The target is a HicB-like antitoxin of toxin-antitoxin system domain-containing protein from the Patescibacteria group.

Here is its sequence: MNWLNSQSKIRVTELAVSLPVAFIEEGNTVIAYTPSLDLSTCGQNKTEAKKMFEEAVQIFFDDLVESDTVDEVLSGLGWKKDLKQASWVPPVVSQESIGVKVPALA

And here is our starting minibinder: SPPRYYLAFARIPPPGGTRVILLSEDGSRSRIVEPDEREAVYRELRERRAADNPALARNLREFERIIRQ

Modelled complex:
């Protein structure tokens, strides 16, 4: 009878983390990219690229958990542990727009 | 029609190494592609890609570059 109890009580704890994501048009497609993982994917439009990106990140972390390499890989990417929050912090200082000069159209 | 496939790439510095991620639209076939199966997966995706999936076509070019490294 208690198969429901064993199922729900053993899940690995997950914490929400926000990643910076750029959506980049390329031809008729959209690339989704995060520097936090140097991870990219591509969709036929932004909605699809975002959906595929979310799935790709989930697969990426599931693999790290299954192979017990979370600490090794995230530390190597510059992520830091916040032991008080029991969380990983991505290596993001800020996001800014910087004005640049480009050649004018002829 | 069959579900569409996509690819994602995470370029992890050594010793971690690049991850190649196969994605299906509904998530049911999404997984890591191990280095020793990359060539076979690449060929299968080339043979089975739909003409109207330019996102896969774009990423197959990048996948080929990773395989040839």
């Amino acid at each position: 009878m208690n198969w429901l109890n064993s199922q729900s009580k053993i899940r690995v704890t997950e914490l929400a983390v926000s990643l910076p994501v750029a959506f980049i048009e390329e031809g008729n497609t959209v690339i989704a990219y995060t520097p936090s993982l140097d991870l990219s994917t591509c969709g036929q439009n932004k909605t699809e690229a975002k959906k595929m990106f979310e799935e790709a990140v989930q697969i990426f972390f599931d693999d790290l958990v299954e192979s017990d390499t979370v600490d090794e890989v995230l530390s190597g990417l510059g992520w830091k542990k916040d032991l008080k929050q029991a969380s990983w912090v991505p290596p993001v200082v800020s996001q800014e727009s910087i004005g640049v000069k480009v050649p004018a159209l002829a | 029609s069959p579900p569409r496939y996509y690819l994602a790439f995470a370029r992890i510095p050594p010793p971690g190494g690049t991850r190649v991620i196969l994605l299906s639209e509904d998530g049911s076939r999404s997984r890591i592609v191990e280095p020793d199966e990359r060539e076979a997966v690449y060929r299968e995706l080339r043979e089975r890609r739909a003409a109207d999936n330019p996102a896969l076509a774009r990423n197959l070019r990048e996948f080929e570059r990773i395989i040839r490294q």

Every structure and binding outcome here comes from computation, not experiment.

Our first trial is R19E/I21V, and the result is a far looser predicted binder than the starting design, our reference. The binder's Arg19 lies against target Phe60 and forms a salt bridge with target Asp63; glutamate puts like charges together instead. The shorter Val21 keeps target Ile59 but loses Ala56 and Phe60. Either mutation could be costly.

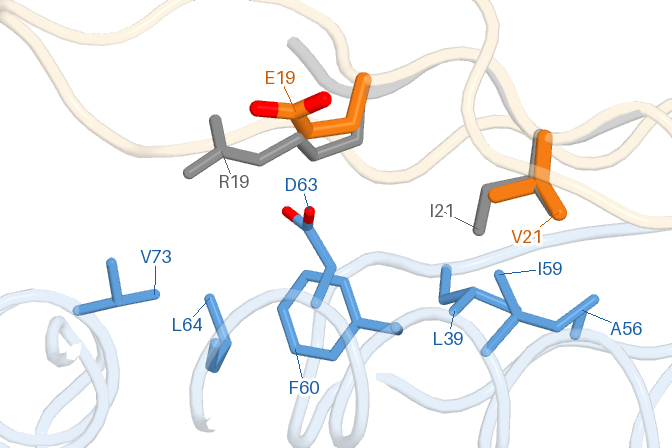
R19E/I21V near target Ala56, Ile59, Phe60 and Asp63, with old side chains gray, new ones orange and target residues blue. Only one of the repeated predictions is pictured each time, with dashes for its possible hydrogen bonds; only those that persist from model to model count as bonds in the text.

Following A8L/I12V, predicted binding is greatly reduced. In the reference, binder Ala8 rests against target Thr41, and binder Ile12 against target Phe60, Val73 and Leu77. The mutant has no reliable placement, so we have no new contacts to read.

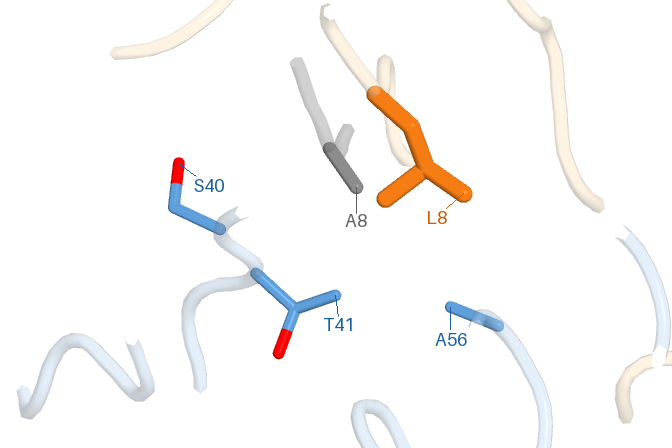
A8L beside target Ser40, Thr41 and Ala56.

With L7V/L23H, the binder is expected to grip the target worse. Its first strand loses the backbone hydrogen bond from position 7 to target Thr41. On its second strand, Leu23 covers target Met52, Glu55 and Ala56; histidine keeps Met52, trades Ala56 for Ile59 and hydrogen-bonds to Glu55. Binder Arg4 and Ser30 also lose hydrogen bonds, and together the losses may outweigh the gains.

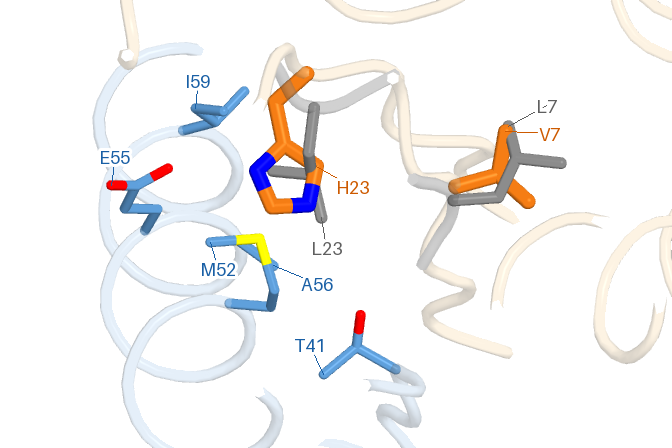
L7V/L23H with target Thr41, Met52, Glu55, Ala56 and Ile59.

We evaluate A8L/G27K, and the computed call is strongly unfavorable. Binder Gly27 only grazes target Glu55 in the reference, and the mutant cannot be placed with confidence. Leucine at binder position 8 has now accompanied this result twice, suggesting little room beside target Thr41.

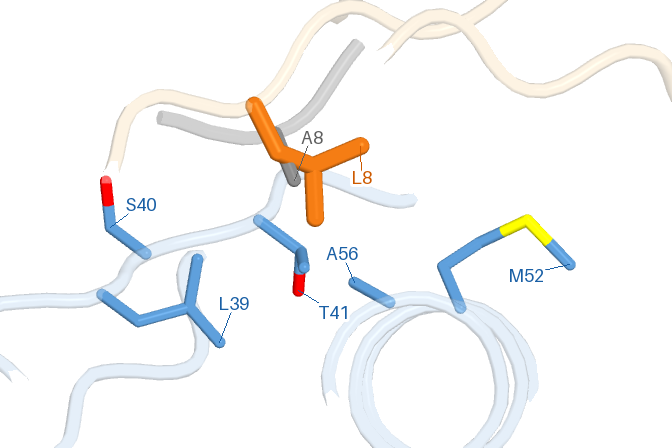
A8L among target Leu39, Ser40, Thr41, Met52 and Ala56.

And binding after Y6D/I12Y? Much reduced, the prediction says. Binder Tyr6 normally hydrogen-bonds to target Glu48 and leans on Met52. Aspartate might repel that glutamate, while tyrosine might crowd the hydrophobic patch under binder Ile12, but there is no dependable model of the complex to check either idea.

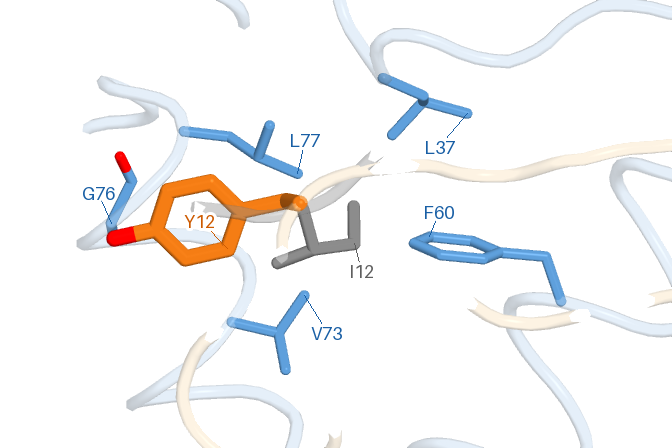
I12Y with target Leu37, Phe60, Val73, Gly76 and Leu77.

With Y6M/R11K/S30H in place, the binder is predicted to underperform the reference. Its Lys11 preserves the contacts with target Asp38, and its His30 those with target Glu55 and Ile59. Its Met6 touches target Cys42 and Met52 but lacks tyrosine's hydrogen bond to Glu48, a plausible cause that this trial does not isolate.

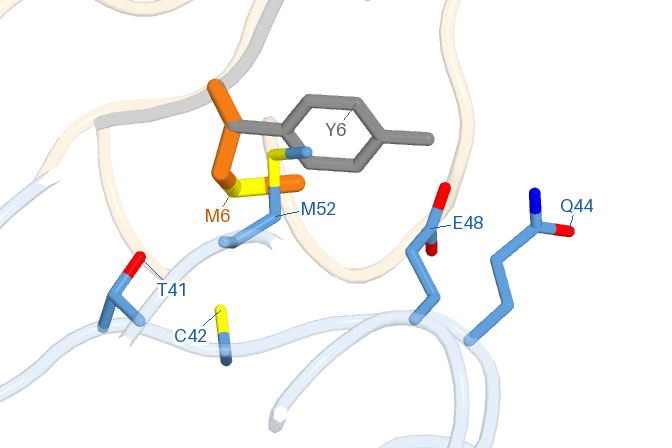
Y6M near target Cys42, Glu48 and Met52.

Next is P15S/R31K/R58A, which gives a far looser binder in the model. Binder Pro15 and Arg31 scarcely reach the target to begin with. Arg58, on the binder's second helix, contacts target Ile31 and forms a salt bridge with Glu26; alanine does neither, making it the likeliest culprit. Binder Ile12 also slips off target Phe60.

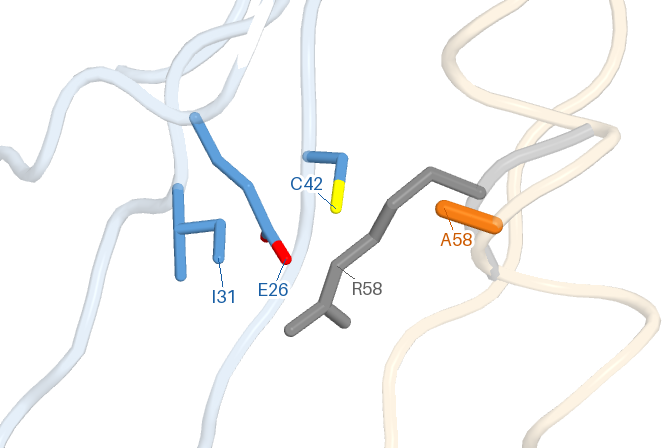
R58A with target Glu26, Ile31 and Cys42.

Following I12Q/I32V, predicted binding is enhanced, and this becomes the reference. In the loop after the binder's first strand, Gln12 only brushes target Phe60, Val73 and Leu77, where isoleucine nestles. Binder Val32 keeps target Asp63 but lets go of Ile59. These thinner contacts do not explain the gain.

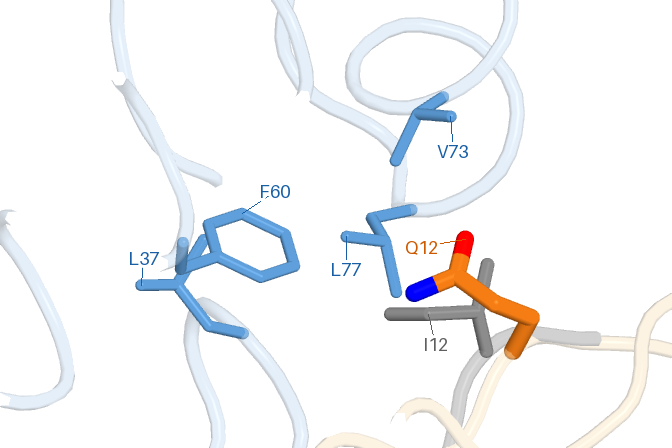
I12Q beside target Leu37, Phe60, Val73 and Leu77.

With P14S/S30A/N59A, the modelled grip is worse. Binder position 14 makes no lasting contact either way, and position 59 loses only a faint touch. Ala30 still meets target Ile59, but without serine's hydroxyl it gives up the hydrogen bond to target Glu55, and the backbone of binder Gly27 loses its bond there too. That may account for the decline.

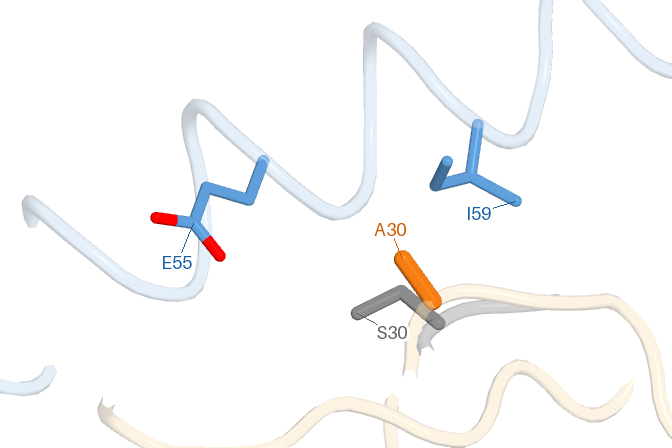
S30A next to target Glu55 and Ile59.

For L23W/A55Q/N59G, the computed call is strongly unfavorable. Binder Trp23 keeps leucine's partners, adds target Ile59 and hydrogen-bonds to Glu55, while binder Gln55 adds a bond to target Gln44. Yet the binder's Gly27 and Ser30 lose their bonds to target Glu55. Perhaps the bulky ring displaces that loop, or Gly59 destabilizes the binder's helix.

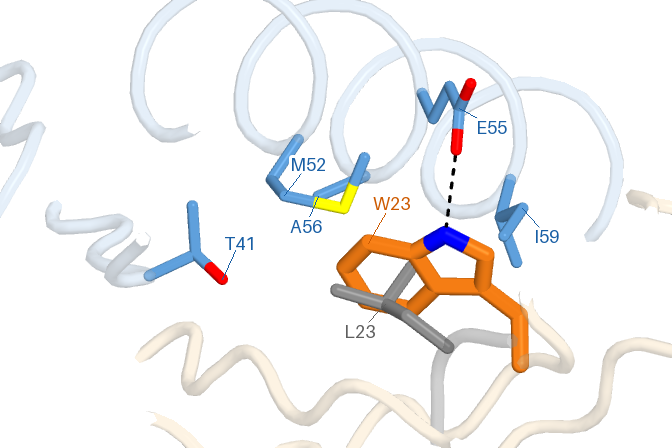
L23W among target Thr41, Met52, Glu55, Ala56 and Ile59.

Binding after A57Q/N59Q is predicted to improve, and we carry both mutations forward. Both sit on the binder's second helix. Position 57 still has no steady partner, but the longer Gln59 settles against target Cys42, which asparagine only skims. Binder Tyr6 gains target Cys42 and Gly43, and binder Arg4 adds packing against target Gln44. A closer fit here may outweigh losses elsewhere.

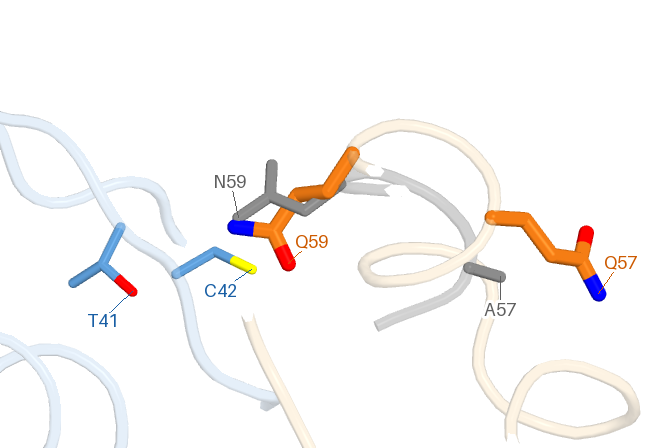
A57Q/N59Q with target Thr41 and Cys42.

With R4L/L7I/Q59M in place, the binder falls far short of the reference in the prediction. Its Ile7 retains the backbone bond to target Thr41, and its Met59 touches both Thr41 and Cys42. But Leu4 abandons target Gln44, arginine's hydrogen-bond partner, and binder Tyr6 loses its newly gained contacts. Those losses may be what matters.

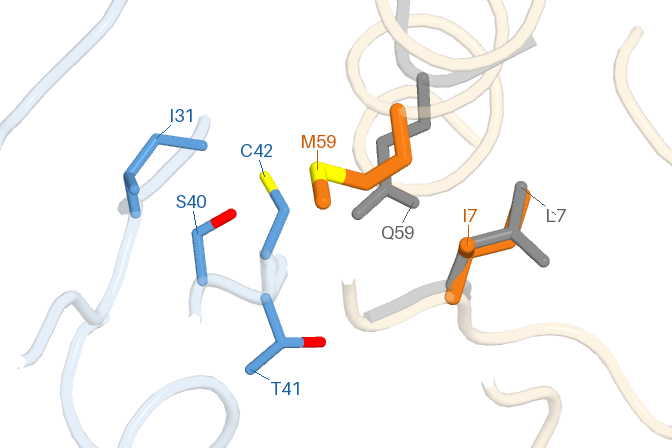
L7I/Q59M near target Ile31, Ser40, Thr41 and Cys42.

Now take R4Q/L7V, which yields a looser predicted binder than the reference. Binder Gln4 still hydrogen-bonds to target Gln44, though without arginine's packing, and binder Val7 keeps the backbone bond to target Thr41. Arginine's length may matter, or leucine may suit the strand in a way the contacts don't reveal.

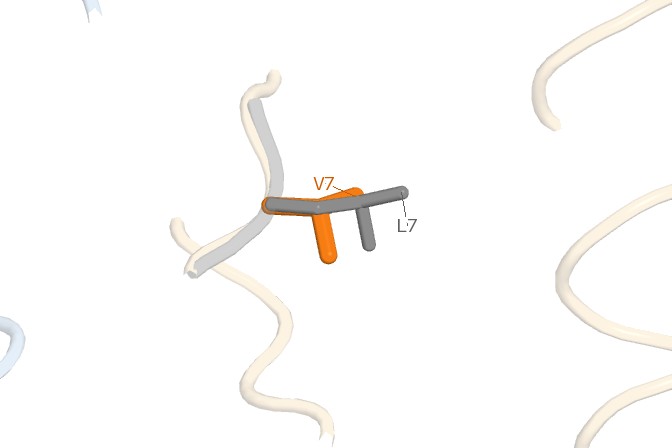
L7V, with no target residue near enough to be drawn.

Following P15L/F63L, computed binding drops sharply. In the binder's loop, Leu15 just reaches target Glu72 and Val73, whereas proline has no stable contact. Helix position 63 has none before or after. The contacts leave this unexplained; the binder's own fold may be affected.

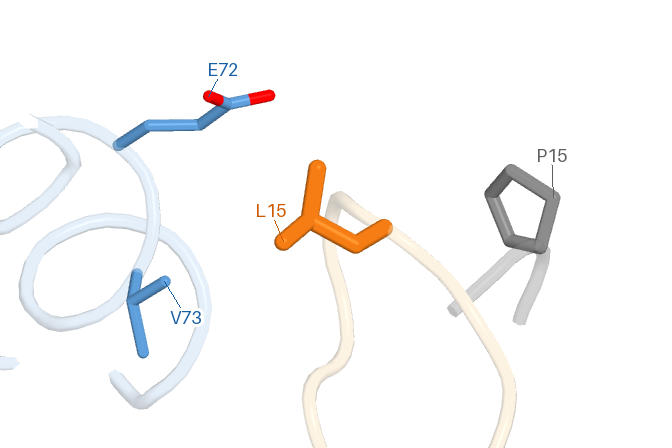
P15L near target Glu72 and Val73, with the old binder laid onto the new pose.

With R19M/E25D/I66V, the binder is expected to grip better, and it becomes the reference. Its Met19 gives up the salt bridge but lies against both target Phe60 and Asp63, so a long neutral side chain seems sufficient. Binder Asp25, like glutamate, sits near target Glu48 and keeps a backbone bond to Lys51. Binder position 66 stays off the interface. We cannot credit any single mutation.

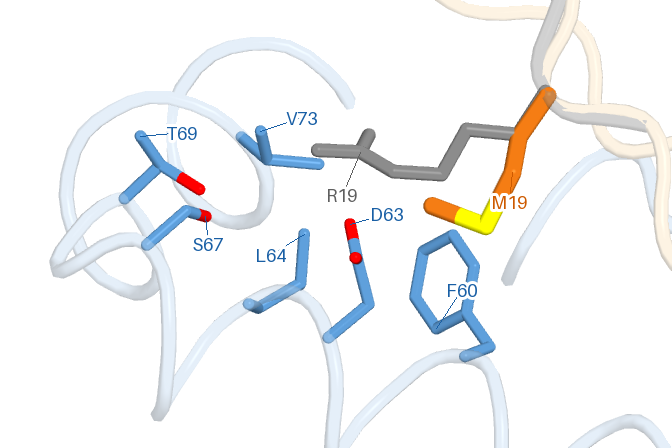
R19M among target Phe60, Asp63, Leu64 and Val73.

We evaluate A8F/R11V, and the predicted effect is strongly unfavorable. Binder Phe8 presses on target Leu39, Ser40, Thr41 and Ala56, where alanine makes only glancing contact. Binder Val11 loses arginine's salt bridge and backbone bond to target Asp38, and the backbone bonds from binder Leu7 and Phe9 disappear too. The ring probably pries the paired strands apart, though valine may contribute.

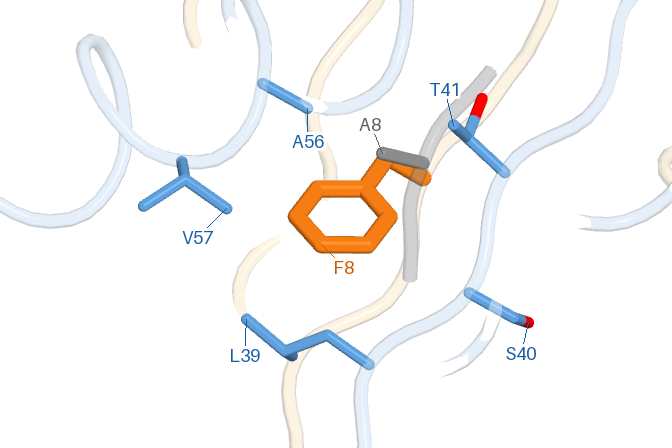
A8F with target Leu39, Ser40, Thr41, Ala56 and Val57.

And binding after R4L/D25K? Reduced, by the prediction. Binder Lys25 turns a like-charge pairing with target Glu48 into a salt bridge, but binder Leu4 again loses target Gln44. The new attraction apparently does not make up for the missing arginine.

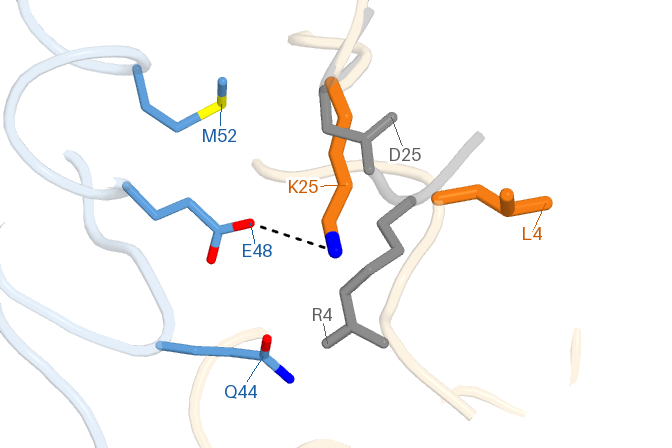
R4L/D25K near target Gln44, Glu48 and Met52.

With R4Y/A8L in place, the binder is predicted to underperform the reference by a wide margin. Tyrosine replaces the arginine that holds target Gln44, and leucine adds bulk facing target Ser40, Thr41 and Ala56. As in every trial with A8L, no trustworthy bound arrangement emerges, which points to crowding.

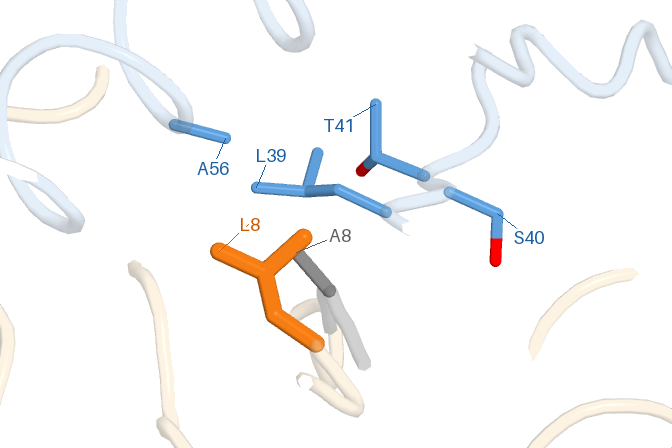
A8L facing target Leu39, Ser40, Thr41 and Ala56.

The best design overall therefore carries I12Q/R19M/E25D/I32V/A57Q/N59Q/I66V. It is predicted to bind far better than the start, with a confidently modelled interface.

Here is its sequence: SPPRYYLAFARQPPPGGTMVILLSDDGSRSRVVEPDEREAVYRELRERRAADNPALQRQLREFERVIRQ

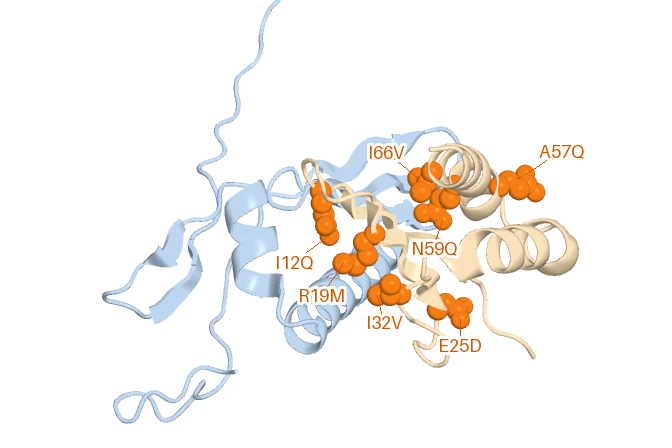
The final complex, with the target pale blue, the binder pale orange and side chains that differ from the start as orange spheres.

So what does this target want? The predictions favor a binder strand whose Leu7, Phe9 and Arg11 make backbone bonds to target Thr41, Ser40 and Asp38, with a small alanine at position 8. Alongside, they favor nonpolar side chains of modest bulk: the binder's Ala10, Met19, Ile21 and Leu23 together cover target Leu39, Met52, Ala56, Ile59 and Phe60.

Around that core, they favor polar side chains with the reach to meet their partners. Reading from binder to target, Arg4 holds Gln44, the hydroxyls of Tyr6 and Ser30 suit Glu48 and Glu55, Arg11 and Arg58 pair with Asp38 and Glu26, and Gln59 rests on Cys42. Binder position 12 need not be hydrophobic.

Because the mutations came in groups, each preference is an inference. Still, the predictions favor avoiding bulk at binder positions 8 and 23, acids at 6 and 19, removal of the arginines at 4 and 58, and extra packing that comes at the cost of strand pairing.